# Side-chain changes in a nanobody against a YolD-like protein

The target was a YolD-like family protein from Bacillus.

Target sequence: MKDIREVSPYDDRERIEDTLLRSFISEIEILITYYKNGYFPTMYMTVIEIHPLKRTVICIDTFGDKYAFSLIDIIDAR

Starting nanobody, numbered sequentially along the chain: QVQLVETGGGLVQPGGSLRLSCTASGFSVLLYYLHWVRQAPGKGLEWLSSITPVFGTTSYADSVKGRFTISRDNAKNTLYLQMNSLQPDDTAVYFCARQAGLFSDSPSYYWGQGTQVTVSS

In silico complex, binder last:
């Protein structure tokens, strides 16, 4: 089977979205960098909700605090 | 059983438009990476467009940006390719493909049978 990804470069958005989905499906903690009021904090969080139409995710940190992110504000996820 | 069936191909004059449909069964079009790919006579496969699972982020090859639009309809479980401003070098068999796994690094695909698009005077 030909690998069509060889002729279509991946971008960071696909990797970031895959990481968010993997966190949600597998309940694993990931490292999220996000934009907030001129700052770019980085935190370990688990994705617990996905809202596709609003293009938002709800994440929870190790202390149980919840964060709502618009996808546009998520700069990196690892 | 995973199945993809393309329809909507045909003969169109230069400058014309067609909308291709890819009807899926055995999976939800919302939940997988989906692609449009074409093969012109005597040539290899050319990736055209993709849509990501769940979030629905779209991407396009430079050769079709601004002319082609990928979309999906969850209620009809169907992927679409709206093709505008068609030119003779768009003549090809058009395929839809689903990534076998849930993520972009999956190495294999399920393919439809293809639909012929011919752009000629």
């Amino acid at each position: 089977m030909k690998d069509i990804r060889e002729v279509s470069p991946y971008d960071d958005r696909e990797r970031i979205e895959d990481t968010l989905l993997r966190s949600f499906i597998s309940e694993i903690e990931i490292l999220i960098t996000y934009y907030k009021n001129g700052y770019f904090p980085t935190m370990y969080m688990t994705v617990i909700e996905i809202h596709p139409l609003k293009r938002t995710v709800i994440c929870i940190d190790t202390f149980g605090d919840k964060y709502a992110f618009s996808l546009i504000d998520i700069i990196d996820a690892r | 059983q995973v199945q993809l069936v393309e329809t909507g191909g045909g003969l169109v004059q230069p400058g014309g438009s067609l909308r291709l449909s890819c009807t899926a069964s055995g999976f939800s079009v919302l939940l997988y990476y989906l692609h449009w790919v074409r093969q012109a006579p005597g040539k290899g496969l050319e990736w055209l467009s993709s849509i990501t699972p769940v979030f629905g982020t779209t991407s396009y090859a430079d050769s079709v940006k601004g002319r082609f639009t990928i979309s999906r309809d969850n209620a009809k479980n169907t992927l679409y390719l709206q093709m505008n401003s068609l030119q003779p070098d768009d003549t090809a068999v058009y395929f839809c493909a689903r990534q076998a796994g849930l993520f972009s690094d999956s190495p294999s695909y399920y393919w439809g049978q293809g639909t012929q698009v011919t752009v000629s005077s």

All structures and outcomes here were computed, and none was tested by experiment.

## T to K at position 57 and D to W at position 105

The first mutant changed T to K at position 57 in CDR2 and D to W at position 105 in CDR3, and it ranked far worse than the starting baseline. Binder T57 had hydrogen-bonded to target E17 and R55, while binder D105 only grazed target R22. The mutant could not be placed reliably. A long, positive lysine may have fitted poorly beside target R55, but the tryptophan could also have been responsible.

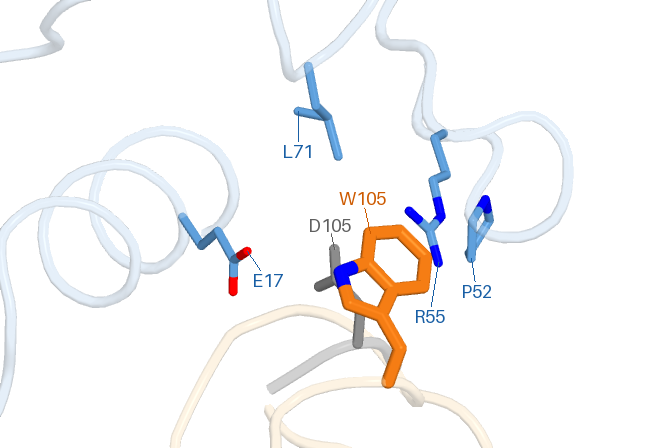
D to W at position 105, with the old binder laid onto the new pose, the old side chain gray, the new one orange and target E17, P52, R55 and L71 blue. Throughout, dashed lines are the polar contacts of just the one model drawn; some don't hold up in repeat predictions, and the text doesn't count them.

## V to F at position 54 and S to V at position 104

Changing V to F at position 54 in CDR2 and S to V at position 104 in CDR3 decreased predicted affinity. Binder F54 touched target L21 and P52, as valine had. Binder V104 packed against target Y10 and D18 and kept the backbone hydrogen bond to D18, but lacked the hydroxyl for serine's second bond. Binder F55 also lost target L21, and binder T57 lost its bond to target R55. The new contacts apparently did not repay these losses.

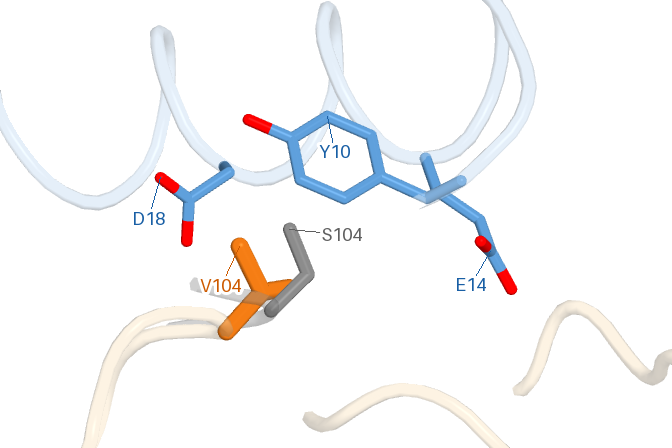
S to V at position 104, with target Y10, E14 and D18.

## Y to R at position 33

A single CDR1 change, Y to R at position 33, scored below the baseline. The tyrosine had lain against target E14 and D18 and hydrogen-bonded to D18. Arginine formed salt bridges with both, which looks attractive on an acidic helix. Exposed salt bridges compete with water, however, and these may have been worth less than the ring's packing and hydrogen bond.

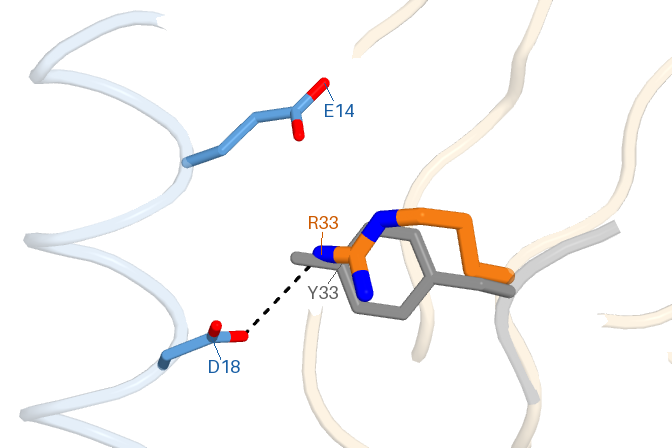
Y to R at position 33, with target E14 and D18.

## Q to W at position 99 and Y to F at position 109

With Q to W at position 99 and Y to F at position 109, both in CDR3, the nanobody was predicted to bind far worse. Binder Q99 had only brushed target R5, while binder Y109 had hydrogen-bonded to target D3 and packed against I4. No dependable pose emerged. Either tryptophan's bulk or the missing hydroxyl could have mattered.

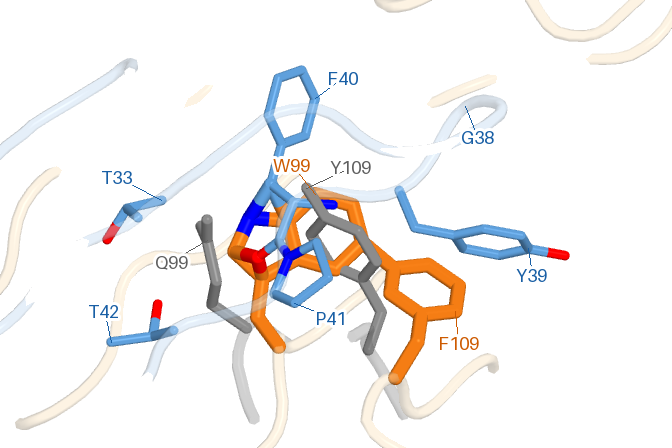
Q to W at position 99 and Y to F at position 109, with the old binder laid onto the new pose near target Y39, F40 and P41.

## Y to R at position 33 and Q to N at position 99

Pairing Y to R at position 33 with Q to N at position 99 ranked worse than the baseline. In place of tyrosine's packing, arginine made a salt bridge to target D18 alone, and the shorter binder N99 had no lasting target contact. Arginine had already scored lower by itself, and asparagine did not rescue it.

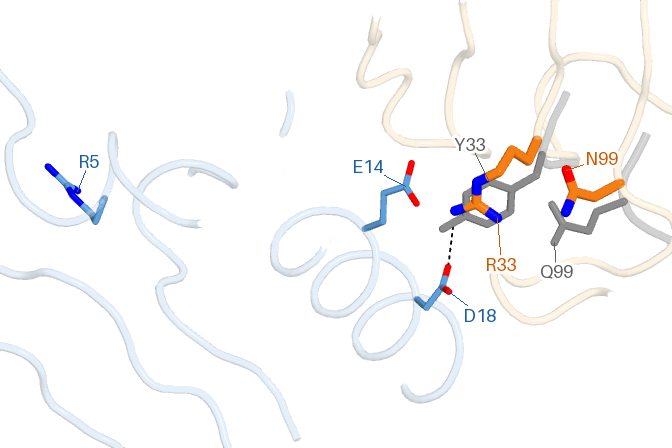
Y to R at position 33 and Q to N at position 99, with target R5, E14 and D18.

## S to Y at position 104

S to Y at position 104 made the nanobody less likely to bind, by the model. Serine's side-chain bond to target D18 disappeared, although the new residue made backbone bonds to target R5 and D18 and packed against Y10 and D18. Meanwhile, binder Y33 stopped packing against target E14 and D18. Both valine and tyrosine had now cost Y33 some packing, suggesting that larger residues here disturbed it.

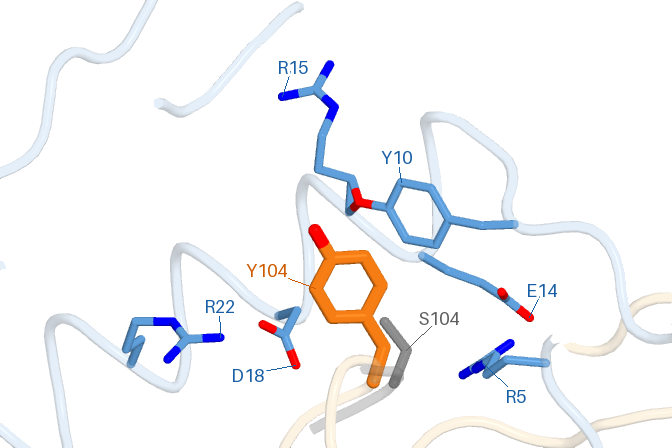
S to Y at position 104, with target R5, Y10, E14 and D18.

## H to Y at position 35 and T to Y at position 57

The mutant with H to Y at position 35 in CDR1 and T to Y at position 57 scored far below the baseline, which was still the starting design. Binder H35 had rested against target I4 and R5, and binder T57 had bonded to target E17 and R55. The new pose was too uncertain to interpret, though either site may have lacked room for tyrosine.

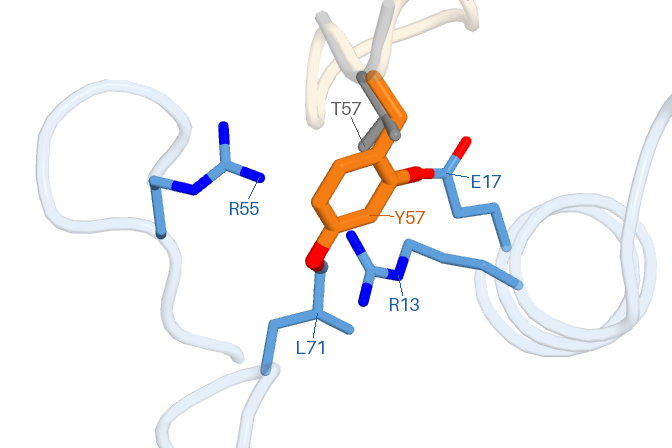
T to Y at position 57, with target R13, E17, R55 and L71.

## R to K at position 98 and Y to S at position 109

Changing R to K at position 98 and Y to S at position 109, both in CDR3, increased predicted affinity, and this mutant became the baseline. Neither residue at 98 held a steady target contact. Binder S109 kept the bond to target D3 and the packing against I4, and added a hydrogen bond to the I4 backbone. Binder A97 and Q99 also gained contact with target I4, as did framework W47 with target P9. The smaller serine may have let the target's N-terminal segment settle closer, although an indirect contribution from binder K98 could not be excluded.

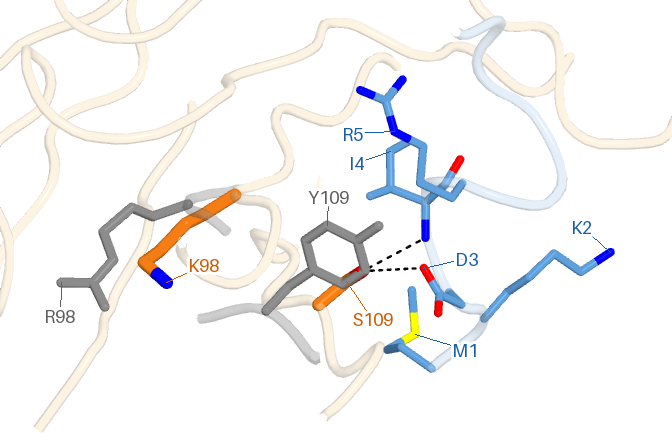
R to K at position 98 and Y to S at position 109, with target M1 through R5.

## H to L at position 35 and P to K at position 107

H to L at position 35, combined with P to K at position 107 in CDR3, ranked far worse than the new baseline. Binder H35 had packed against target I4, whereas binder P107 scarcely reached target D3. The model found no convincing arrangement. Leucine may have been a poor substitute for the flat histidine ring, or losing proline may have loosened the loop.

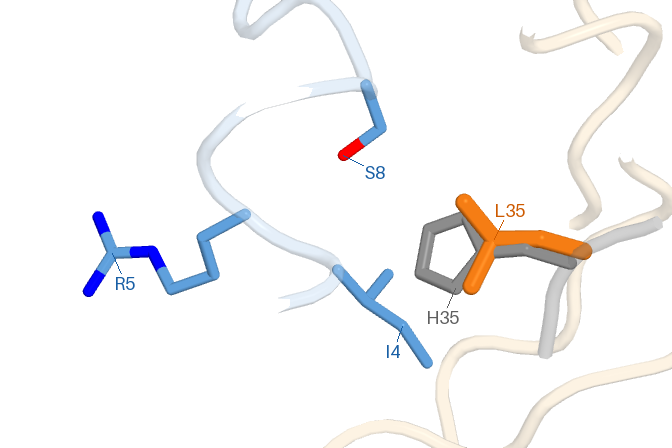
H to L at position 35, with target I4, R5 and S8.

## F to Y at position 55 and P to R at position 107

Predicted affinity decreased sharply with F to Y at position 55 in CDR2 and P to R at position 107. Binder F55 had sat among target E17, L20, L21, I50, V57 and L71, with a backbone bond to target R55. No trustworthy pose remained. A hydroxyl would plausibly be unwelcome in that largely hydrophobic pocket, but this pair could not separate its effect from the loss of proline.

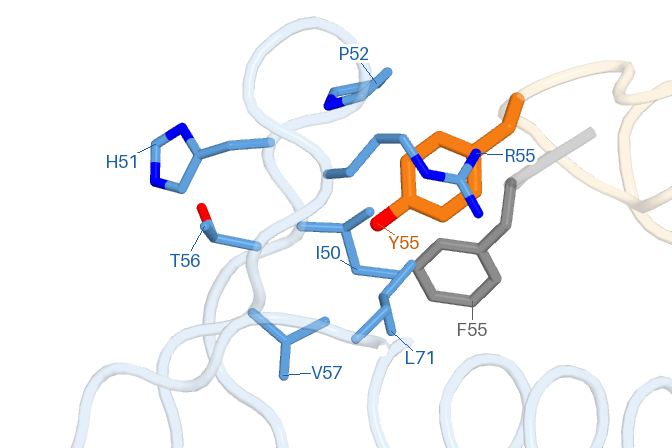
F to Y at position 55, with target I50, P52, R55, V57 and L71.

## Y to Q at position 33 and L to W at position 102

With Y to Q at position 33 and L to W at position 102 in CDR3, the design was far less likely to bind, by the model. Binder Q33 still engaged target E14 but lost tyrosine's contacts with D18. Binder W102 kept packing against target D18 and bonded to it, yet gave up leucine's contact with target L21. Each change thus dropped one partner on the helix, which may explain the result.

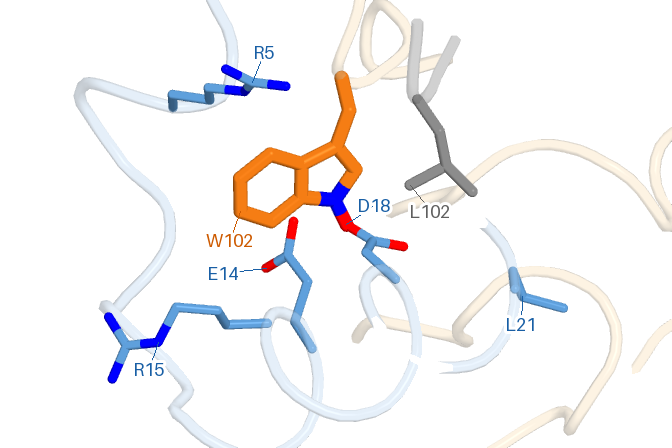
L to W at position 102, with target E14, D18 and L21.

## V to M at position 54 and Q to K at position 99

V to M at position 54 together with Q to K at position 99 scored far below the baseline. Methionine touched target I50 instead of L21 and P52, and binder F55 lost target L21 too. Lysine gained a salt bridge to target D3 but replaced glutamine's hydrogen bond to target R5 with a close approach of like charges. Both that repulsion and the lost packing were plausible costs.

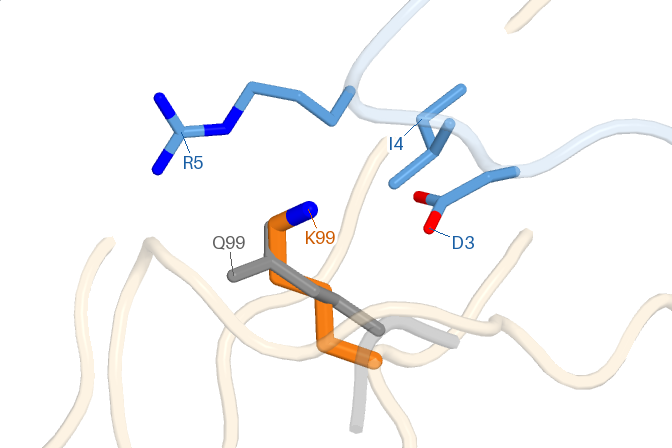
Q to K at position 99, with target D3, I4 and R5.

## T to N at position 57 and S to N at position 109

The mutant carrying T to N at position 57 and S to N at position 109 was predicted to bind far worse. Binder T57 had bonded to target E17 and R55, and binder S109 to target D3 and the I4 backbone. Asparagine can also form hydrogen bonds, but with different reach and geometry. Without a reliable pose, the cause stayed unresolved.

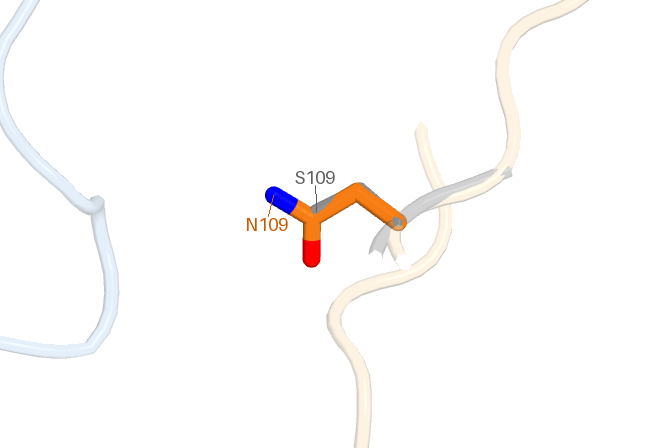
S to N at position 109, with the old binder laid onto the new pose and no target residue near enough to draw.

## F to H at position 55

On its own, F to H at position 55 ranked far worse than the baseline. The nanobody no longer had a well-defined placement. Histidine keeps a flat ring but is smaller and more polar, so it probably suited the pocket around target I50, V57 and L71 poorly.

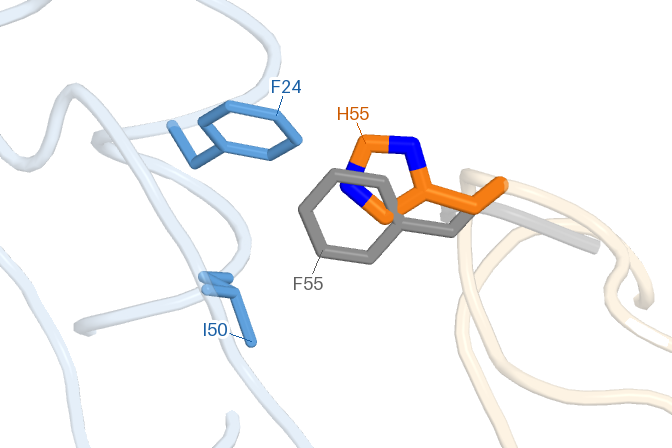
F to H at position 55, with the old binder laid onto the new pose near target F24 and I50.

## F to Y at position 55

F to Y at position 55, this time alone, scored far below the baseline. Phenylalanine's pocket contacts again gave way to an uncertain pose, so one added hydroxyl was enough even with binder P107 intact. Together with histidine, this suggested that the pocket needed a nonpolar occupant and that an aromatic ring was not sufficient.

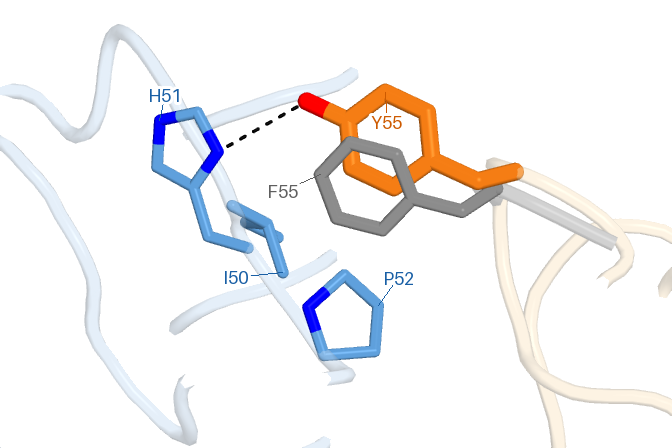
F to Y at position 55, with the old binder laid onto the new pose near target I50, H51 and P52.

## S to D at position 109

S to D at position 109 ranked better than the baseline and was kept. Aspartate preserved the packing against target I4 and the bond to its backbone. It lost the bond to target D3 and put a like charge beside it, while binder W111 lost packing against target K2. A carboxylate may accept the backbone hydrogen bond more strongly, but the contacts did not clearly explain the gain.

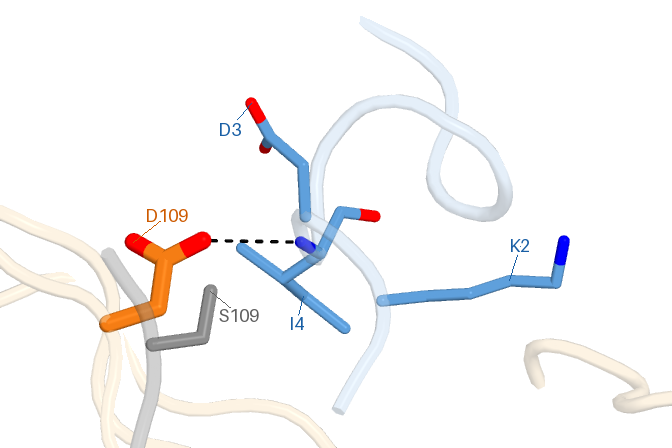
S to D at position 109, with target K2, D3 and I4.

## R to K at position 98 and Y to D at position 109, taken together

The best design carried R to K at position 98 and Y to D at position 109. It ranked far better than the start and had a confidently predicted interface.

Final sequence: QVQLVETGGGLVQPGGSLRLSCTASGFSVLLYYLHWVRQAPGKGLEWLSSITPVFGTTSYADSVKGRFTISRDNAKNTLYLQMNSLQPDDTAVYFCAKQAGLFSDSPSDYWGQGTQVTVSS

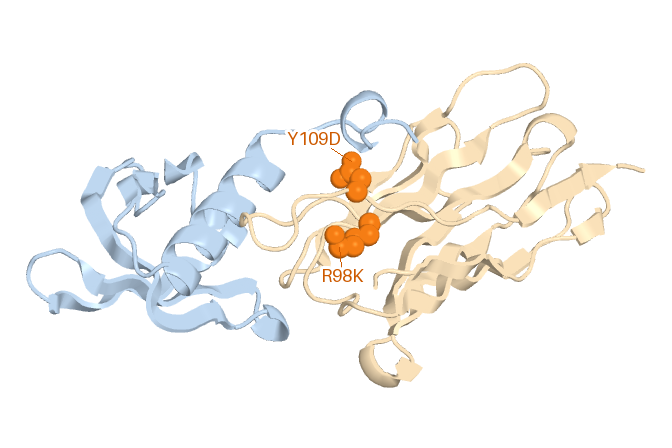
The whole final complex, with the target pale blue, the binder pale orange and the side chains that differ from the start as orange spheres.

## What the predictions favored

At the target's hydrophobic pocket, the predictions favored phenylalanine at binder position 55 and strongly disfavored more polar rings. Beside it, binder V54 covered target L21 and P52, while the hydroxyls of binder T52 and T57 bonded to target E17. Every replacement at 54 or 57 ranked worse, though always alongside another change.

Along the target helix from E14 to I25, they favored binder Y33, which combined packing with hydrogen bonds, over an arginine that matched the charge. Binder L102 and F103 supplied hydrophobic packing, and a small serine at 104 did better than tyrosine.

Around target I4, the favored arrangement used binder H35, A97, a neutral Q99 and W111, with framework L45, W47 and F95 against neighboring target residues. Position 109 did best with a short side chain that bonded to the target I4 backbone, especially aspartate. Against this target, the predictions argued for keeping that bond and the existing packing, and for avoiding polar groups at binder position 55, bulk at 104, and salt bridges gained at the expense of established contacts.